# Tuning a minibinder against a COQ10 START domain protein

The starting design is a helical minibinder of 87 residues that lays its first and third helices against a largely hydrophobic patch on its target, the coenzyme Q-binding protein COQ10 START domain-containing protein from Rhodospirillales.

Target sequence: MGLSGRFAAEFPGLAASSLFAVASDIESYPLFIPWCRSARVLADDGDVRQVENHFGAGPVDMRFLTRAQADPPHSLSITSDDGPFRSFRLDWTFREGHVEARYHISLRSPLLQGLAAFGMPEVERRIVSQFRQRVRDLHGV

Starting design: SFTKKMLRNIARSMVRLLRRLYPGVERPSGEIRRKKRRVERLFDEIMAKGDDATEEEYTELLEEAAEYSRLLRAARAEEEREARRRR

Modelled complex:
């Protein structure tokens, strides 16, 4: 019971640490994550960040907490079981010139789960597109 | 929570997208054709019921449409790969 997927992007010549920094800058997510209206780090114990998120798209308005755990510059794991999520996991991995993300989403509402299943191919496309734009804006590539 | 108007609009937009995607598959499989019939039947039944359609019926439509969309996108990608190999 859930929806899984993967997306990736290539950035020849760009260091893993540079790509990690873009993905790990969670409070800038409203600039490049589709439908993210705000993301605010509420606590950071050096290992795990607690994040308050607000997402909106048409009739959908969701607020939820996530936890972000990083192993710089290799990986960033974002998880939640709050608000609409029975479980949510997004695992970013980084290598020189390469970013990959894998996700699993289980929503408490069957209606929302069905909507997510239909919508995620477009969400993936937009995340990749907007992530590329953010990288271009910051690094000129 | 969604209103009935919101659900109806979502369903119409979703089916409109699927109708645009279907012609892009030159050789639809039997599975694709069965899913198309299933999705179209669910949609017609929901629209005919109007406000009497239930959240469970919309959920079923969304689930079937998601799988249908996945099948269409995969088939189109495969046909494009086959076309490139022949050139």
């Amino acid at each position: 019971m859930g929806l899984s997927g993967r997306f990736a992007a290539e950035f020849p010549g760009l260091a893993a640490s540079s790509l990690f920094a873009v993905a790990s800058d969670i409070e800038s997510y409203p600039l490049f994550i589709p439908w993210c209206r705000s993301a605010r780090v509420l606590a950071d114990d050096g290992d795990v960040r607690q994040v308050e998120n607000h997402f909106g798209a048409g009739p959908v308005d969701m607020r939820f907490l996530t936890r972000a755990q990083a192993d710089p510059p290799h990986s960033l794991s974002i998880t939640s079981d709050d608000g609409p999520f029975r479980s949510f996991r997004l695992d970013w991995t980084f290598r020189e010139g390469h970013v990959e993300a894998r996700y699993h989403i289980s929503l408490r509402s069957p209606l929302l789960q069905g909507l997510a299943a239909f919508g995620m191919p477009e969400v993936e496309r937009r995340i990749v597109s907007q992530f590329r734009q953010r990288v271009r804006d910051l690094h000129g590539v | 929570s969604f209103t009935k108007k919101m659900l109806r609009n979502i369903a119409r937009s979703m089916v409109r997208l699927l109708r645009r995607l279907y012609p892009g598959v030159e050789r639809p499989s039997g599975e694709i054709r069965r899913k198309k019939r299933r999705v179209e039947r669910l949609f017609d039944e929901i629209m005919a019921k109007g406000d009497d359609a239930t959240e469970e019926e919309y959920t079923e439509l969304l689930e079937e449409a998601a799988e249908y969309s996945r099948l269409l996108r995969a088939a189109r990608a495969e046909e494009e790969r086959e076309a490139r190999r022949r050139r």

The patch combines a helical stretch of the target, including Pro110, Leu111, Leu112, Gly114, Leu115, Ala117, Phe118 and Pro121, with Pro59 in a loop and Val60 in a strand. Binder Phe2, Met6, Leu7, Thr59 and Leu62 cover the region around target Pro59 and Leu111. Binder Met14, Leu17, Leu18, Ala65, Ala66 and Ser69 surround target Phe118, while binder Arg73 reaches target Pro121.

However believable they seem, all structures and binding effects here are computed, not measured. Each variant is made from, and compared with, the best design so far, called the incumbent.

## 1. T59F

Q: What does T59F do, putting an aromatic ring in place of a small threonine in the binder's third helix?

A: Predicted binding is greatly reduced. Thr59 rests against target Pro110 and Leu111, whereas the phenylalanine variant cannot be placed on the target with confidence. The ring probably needs more room than exists so close to the target helix. The starting design remains the incumbent.

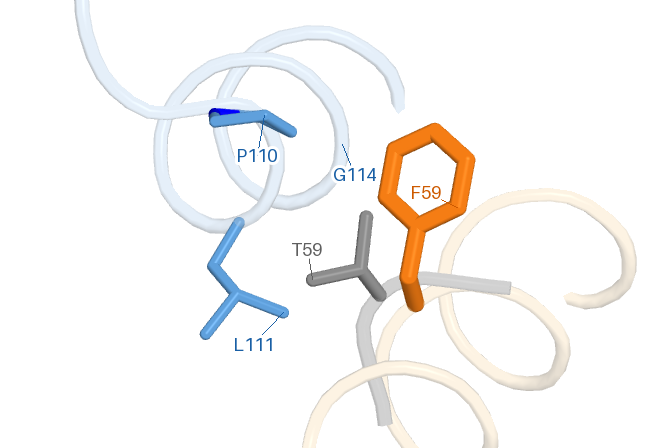
The T59F edit beside target Pro110, Leu111 and Gly114, with the old side chain gray, the new one orange and target residues blue. Here and below, any dashes link polar atoms that lie close in one sampled model; some don't hold up in repeat predictions, and the text doesn't count them.

## 2. L7M

Q: How does L7M fare, exchanging a branched hydrophobic side chain in the first helix for a flexible one?

A: It is predicted to diminish binding sharply and is dropped. Binder Leu7 lies against target Leu111, and no reliable complex emerges with methionine. The two residues are similarly nonpolar, so leucine's shape may be what matters.

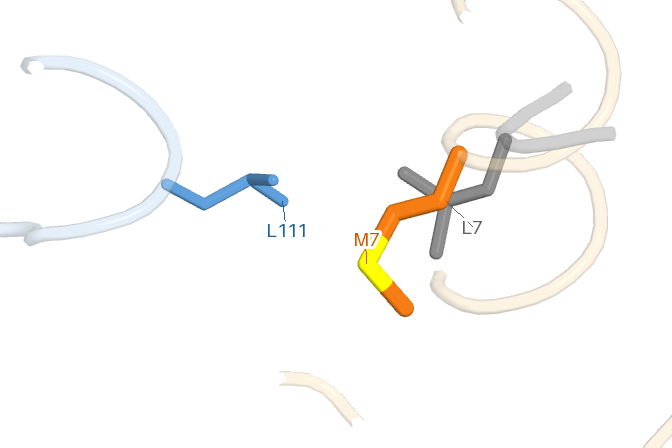
The L7M edit next to target Leu111.

## 3. I10M

Q: What follows from I10M, which installs methionine about one turn further along that helix?

A: Predicted binding falls steeply, so Ile10 stays. The isoleucine only grazes target Pro59 and Leu115, yet the variant's position on the target becomes uncertain. Such light contacts do not explain so large a loss.

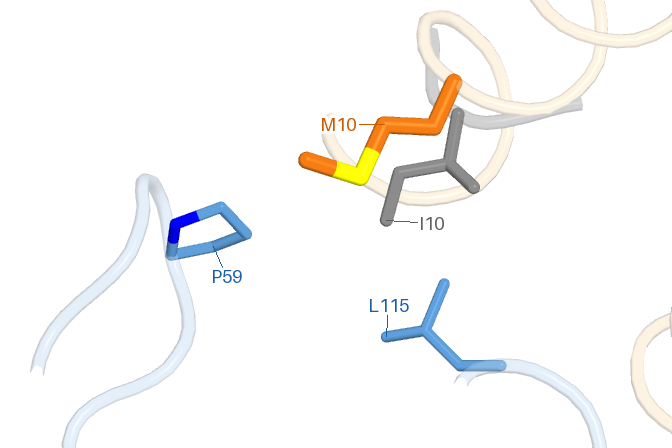
The I10M variant laid onto the incumbent's pose, near target Pro59 and Leu115.

## 4. F2W

Q: What happens when F2W enlarges the aromatic side chain in the binder's N-terminal loop?

A: Predicted binding is essentially unchanged. Phe2 touches target Pro59, Val60, Leu111 and Leu112; tryptophan gives up Pro59, keeps the others and adds Leu115. Trading one nonpolar contact for another seems to come out even, and the incumbent keeps Phe2.

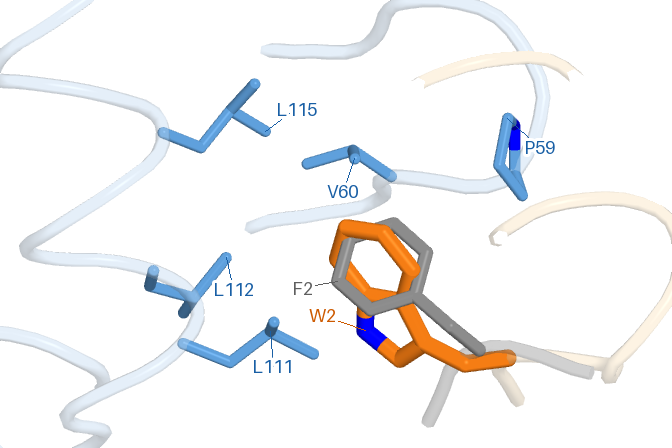
The F2W edit among target Pro59, Val60, Leu111, Leu112 and Leu115.

## 5. F2V

Q: And F2V, which gives the same position a small, branched side chain?

A: This edit is predicted to diminish binding greatly and is not kept. Where Phe2 spans from target Pro59 and Val60 to Leu111 and Leu112, valine yields no dependable arrangement. Since tryptophan is tolerated, the position probably needs a large side chain to bridge these parts of the target.

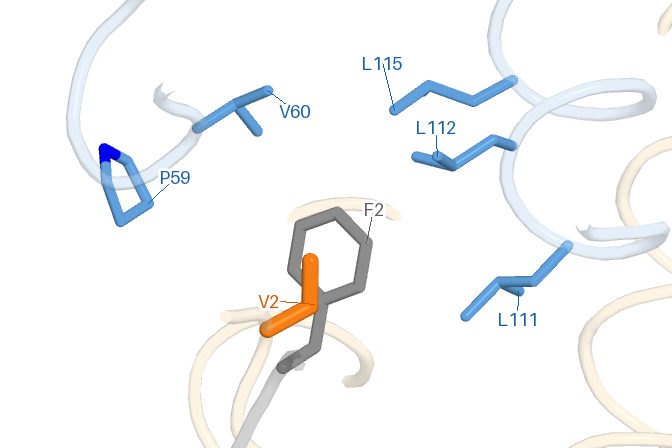
The F2V edit with target Pro59, Val60, Leu111, Leu112 and Leu115.

## 6. R73D

Q: What is the effect of R73D, which turns a long, positive side chain in the third helix into a short, negative one?

A: Predicted binding is much reduced, and Arg73 stays. The arginine leans on target Pro121, while the variant has no trustworthy modelled interface. Aspartate lacks the long aliphatic stem that can lie against a proline ring, and it is also less favorable in helices. Either could contribute, as could the reversed charge.

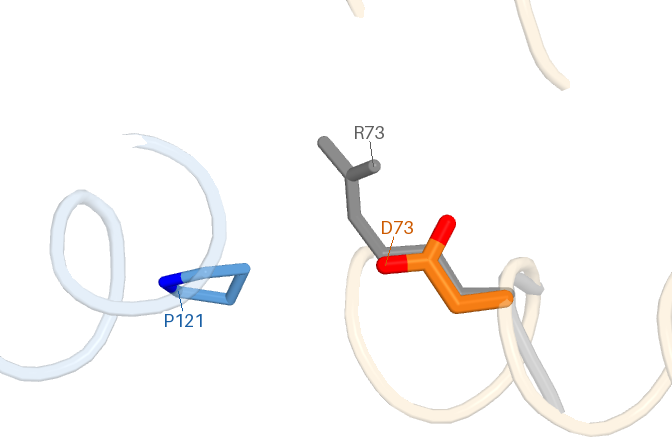
The R73D variant overlaid on the incumbent's pose, beside target Pro121.

## 7. E55L

Q: How does the design respond to E55L, replacing a glutamate in the third helix with hydrophobic leucine?

A: There is a large drop in predicted binding, and the edit is discarded. Binder Glu55 only brushes target Leu111. Leucine might seem a natural partner for that residue, but the variant cannot be confidently positioned, and the contacts leave the reason open.

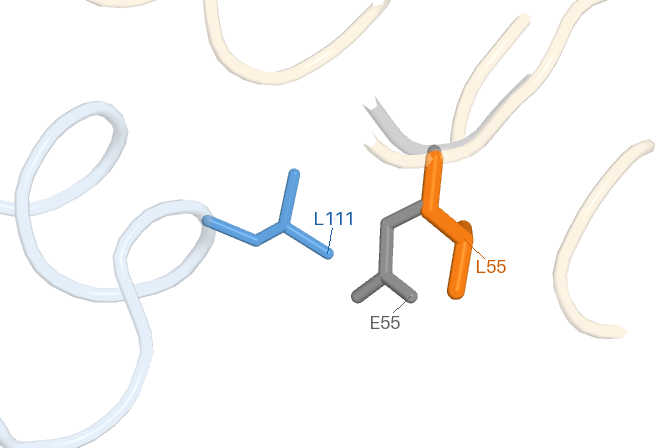
The E55L edit near target Leu111.

## 8. T59W

Q: What comes of T59W, which brings tryptophan's double ring into the third helix?

A: Predicted binding is severely reduced, leaving the incumbent in place. The fit of Thr59 against target Pro110 and Leu111 gives way to an uncertain complex. As with phenylalanine, crowding is the likely cause.

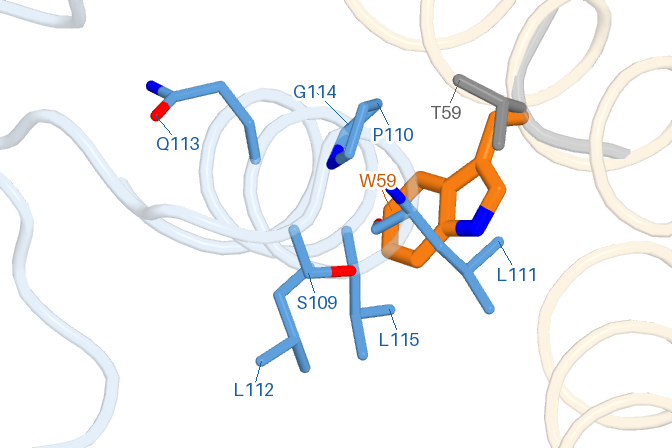
The T59W variant laid onto the incumbent's pose, along target Ser109 through Leu115.

## 9. M6L

Q: What does M6L do, swapping methionine in the first helix for the similarly sized leucine?

A: The swap is predicted to diminish binding strongly and is set aside. Binder Met6 sits against target Pro59, and with leucine no clear binding mode is found. A branched side chain may adapt less easily to this target loop than an unbranched one.

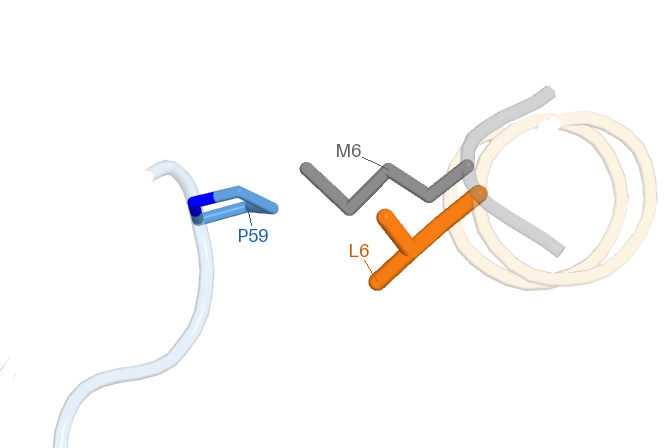
The M6L edit beside target Pro59.

## 10. T59Y

Q: How about T59Y, which keeps a hydroxyl group but mounts it on an aromatic ring?

A: Predicted binding is far lower, so Thr59 is retained. No credible arrangement replaces its contacts with target Pro110 and Leu111. Phenylalanine, tryptophan and tyrosine all fare alike, which suggests a size limit that a hydroxyl cannot offset.

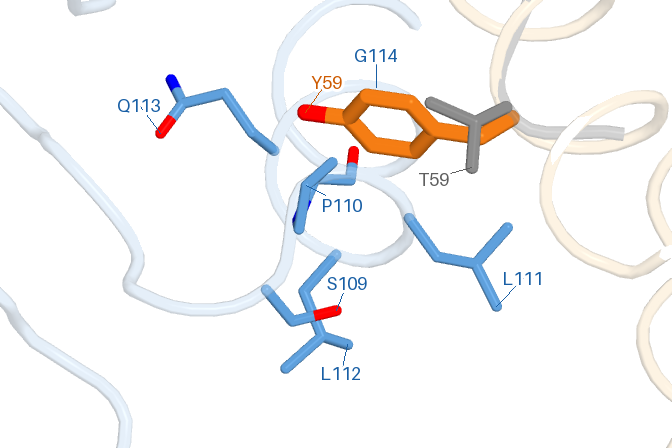
The T59Y variant superimposed on the incumbent's pose, along target Ser109 through Gly114.

## 11. L18A

Q: What happens when L18A trims a leucine side chain in the first helix to a methyl group?

A: Predicted binding is reduced, and the edit is not carried forward. Leu18 is among the binder residues enclosing target Phe118, and the alanine variant's placement is unreliable. Shortening the side chain presumably leaves a gap beside the ring.

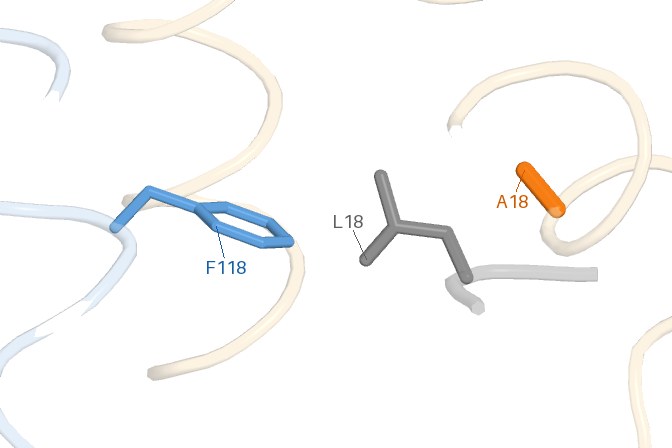
The L18A variant laid onto the incumbent's pose, next to target Phe118.

## 12. A65Y

Q: What about A65Y, which grows an alanine in the third helix into tyrosine?

A: It is predicted to diminish binding heavily, so Ala65 stays. The alanine's methyl group already meets target Phe118, and tyrosine gives no convincing complex. Aromatic rings can pair favorably, but this one probably competes for the space that Phe118 occupies.

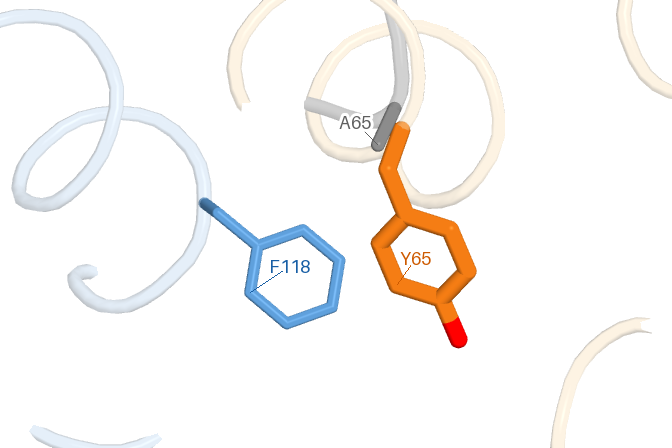
The A65Y variant overlaid on the incumbent's pose, with target Phe118.

## 13. E63Q

Q: What results from E63Q, which removes a negative charge from the third helix while preserving side-chain shape?

A: Predicted binding is improved, and this variant becomes the incumbent. Binder Glu63 skims target Gly114, and Gln63 lightly touches both Gly114 and Pro110. These faint contacts hardly account for the gain, though a neutral amide may be easier than a carboxylate to hold beside a nonpolar surface.

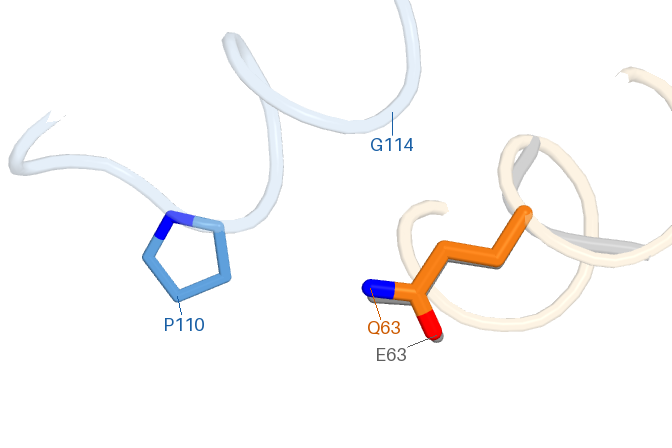
The E63Q edit near target Pro110 and Gly114.

## 14. L7Y

Q: With Gln63 in place, how does L7Y fare, introducing a phenol ring in the first helix?

A: Predicted binding is greatly reduced, and the incumbent keeps Leu7. That leucine meets target Leu111, while the tyrosine variant has no well-defined position on the target. Together with the methionine result, this suggests a close fit that suits leucine's compact shape.

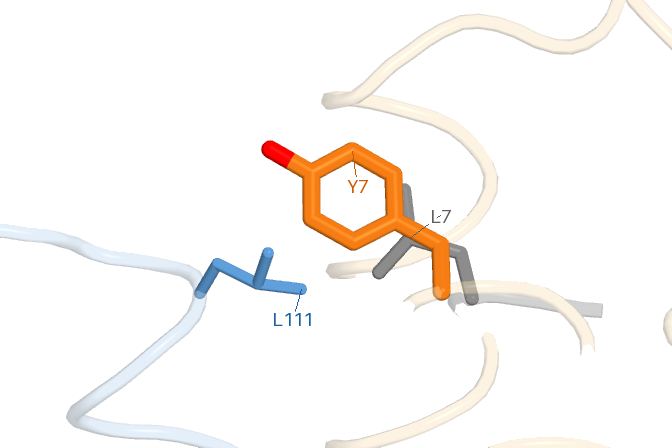
The L7Y edit beside target Leu111.

## 15. M6Q

Q: What does M6Q do, replacing methionine in the first helix with a polar side chain of similar length?

A: It is predicted to boost binding, making M6Q/E63Q the incumbent. Gln6 lies against target Pro59 just as Met6 does, so the contacts alone do not explain the gain. Glutamine is unbranched, unlike the leucine tried earlier, and its amide may be better suited to a partly exposed position.

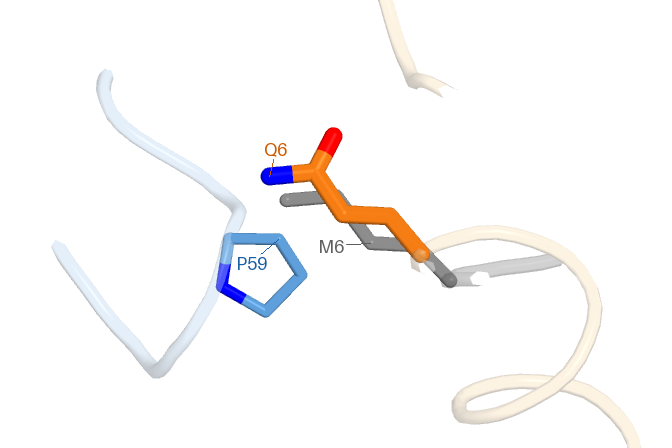
The M6Q edit next to target Pro59.

## 16. L62F

Q: What follows when L62F exchanges a leucine in the third helix for phenylalanine?

A: Predicted binding improves, and M6Q/L62F/E63Q takes over as the incumbent. Like Leu62, Phe62 contacts target Leu111, Gly114 and Leu115, and binder Met14 now reaches target Leu115 as well. Glycine has no side chain, so Gly114 plausibly leaves a hollow in the target helix that a flat ring fills more fully.

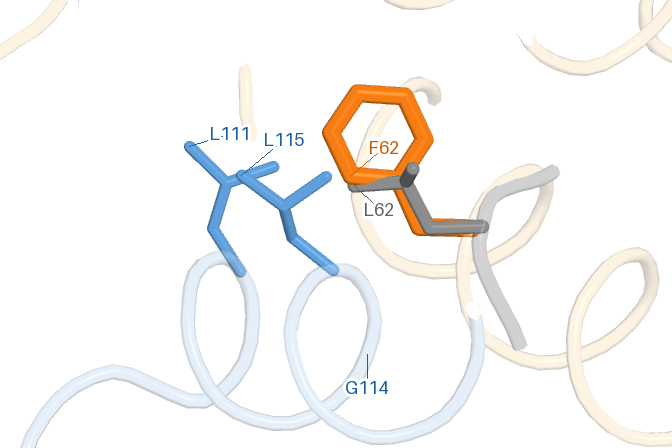
The L62F edit among target Leu111, Gly114 and Leu115.

## 17. Q6A

Q: What is the effect of Q6A, cutting the glutamine in the first helix back to alanine?

A: Predicted binding stays about the same, and the incumbent keeps Gln6. Alanine still contacts target Pro59, so the amide appears dispensable. Across the residues tried here, the pattern suggests that extra hydrophobic bulk is unnecessary and that leucine's branching is awkward.

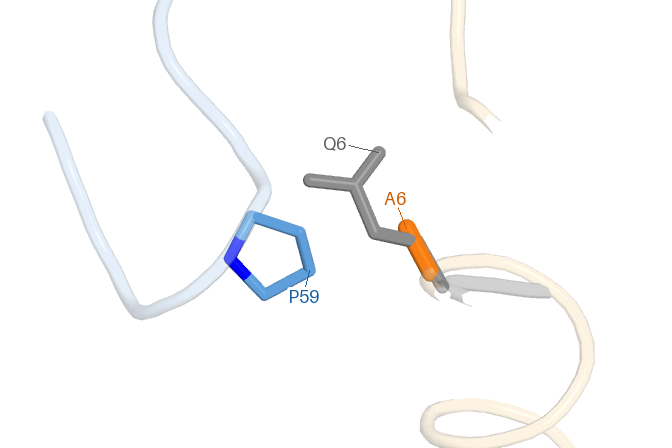
The Q6A edit beside target Pro59.

## The overall best design

The best design is M6Q/L62F/E63Q, whose predicted binding is greatly improved over the start.

Final sequence: SFTKKQLRNIARSMVRLLRRLYPGVERPSGEIRRKKRRVERLFDEIMAKGDDATEEEYTELFQEAAEYSRLLRAARAEEEREARRRR

Its interface is modelled with confidence and retains the starting contacts. Binder Phe2, Ile10 and Met14 now join Phe62 against target Leu115. Binder Ile10 also settles against target Pro59, and binder Glu55 against target Leu111. Binder Arg73 still rests on target Pro121 but lies near target Arg125, a possible source of repulsion.

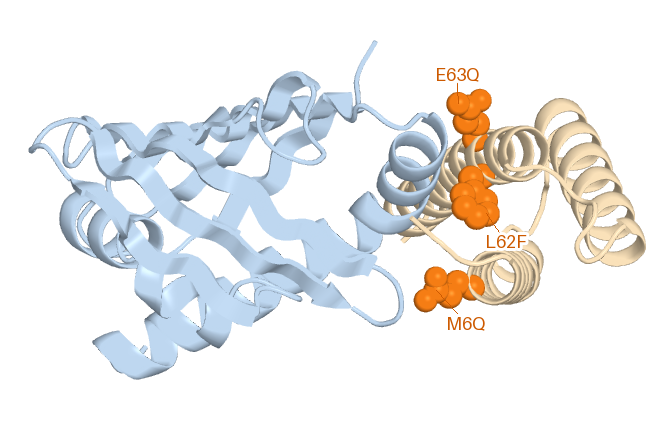
The whole final complex, with the target pale blue, the binder pale orange and the side chains changed by M6Q/L62F/E63Q as orange spheres.

## What this target wants from a binder

The predictions favor a binder that fits closely around target Leu111, Leu115 and Phe118. Near Leu111, they favor a large aromatic residue at binder position 2, leucine at 7 and a small residue such as threonine at 59. Over target Gly114 and Leu115, they prefer phenylalanine to leucine at binder position 62, with neutral glutamine next to it at 63. Beside target Pro59, they favor glutamine or alanine at binder position 6 and isoleucine at 10.

Around target Phe118, the preferred pocket pairs leucine at binder position 18 with a small alanine at 65. Binder Met14, Leu17, Ala66 and Ser69 complete it, although no variant tests them.

The predictions argue against aromatic bulk at binder positions 7, 59 and 65, shrinking positions 2 or 18, methionine at 7 or 10, leucine at 6 or 55, and aspartate in place of Arg73. Although the patch is hydrophobic, they reward a larger nonpolar side chain only where the target appears to have room for it.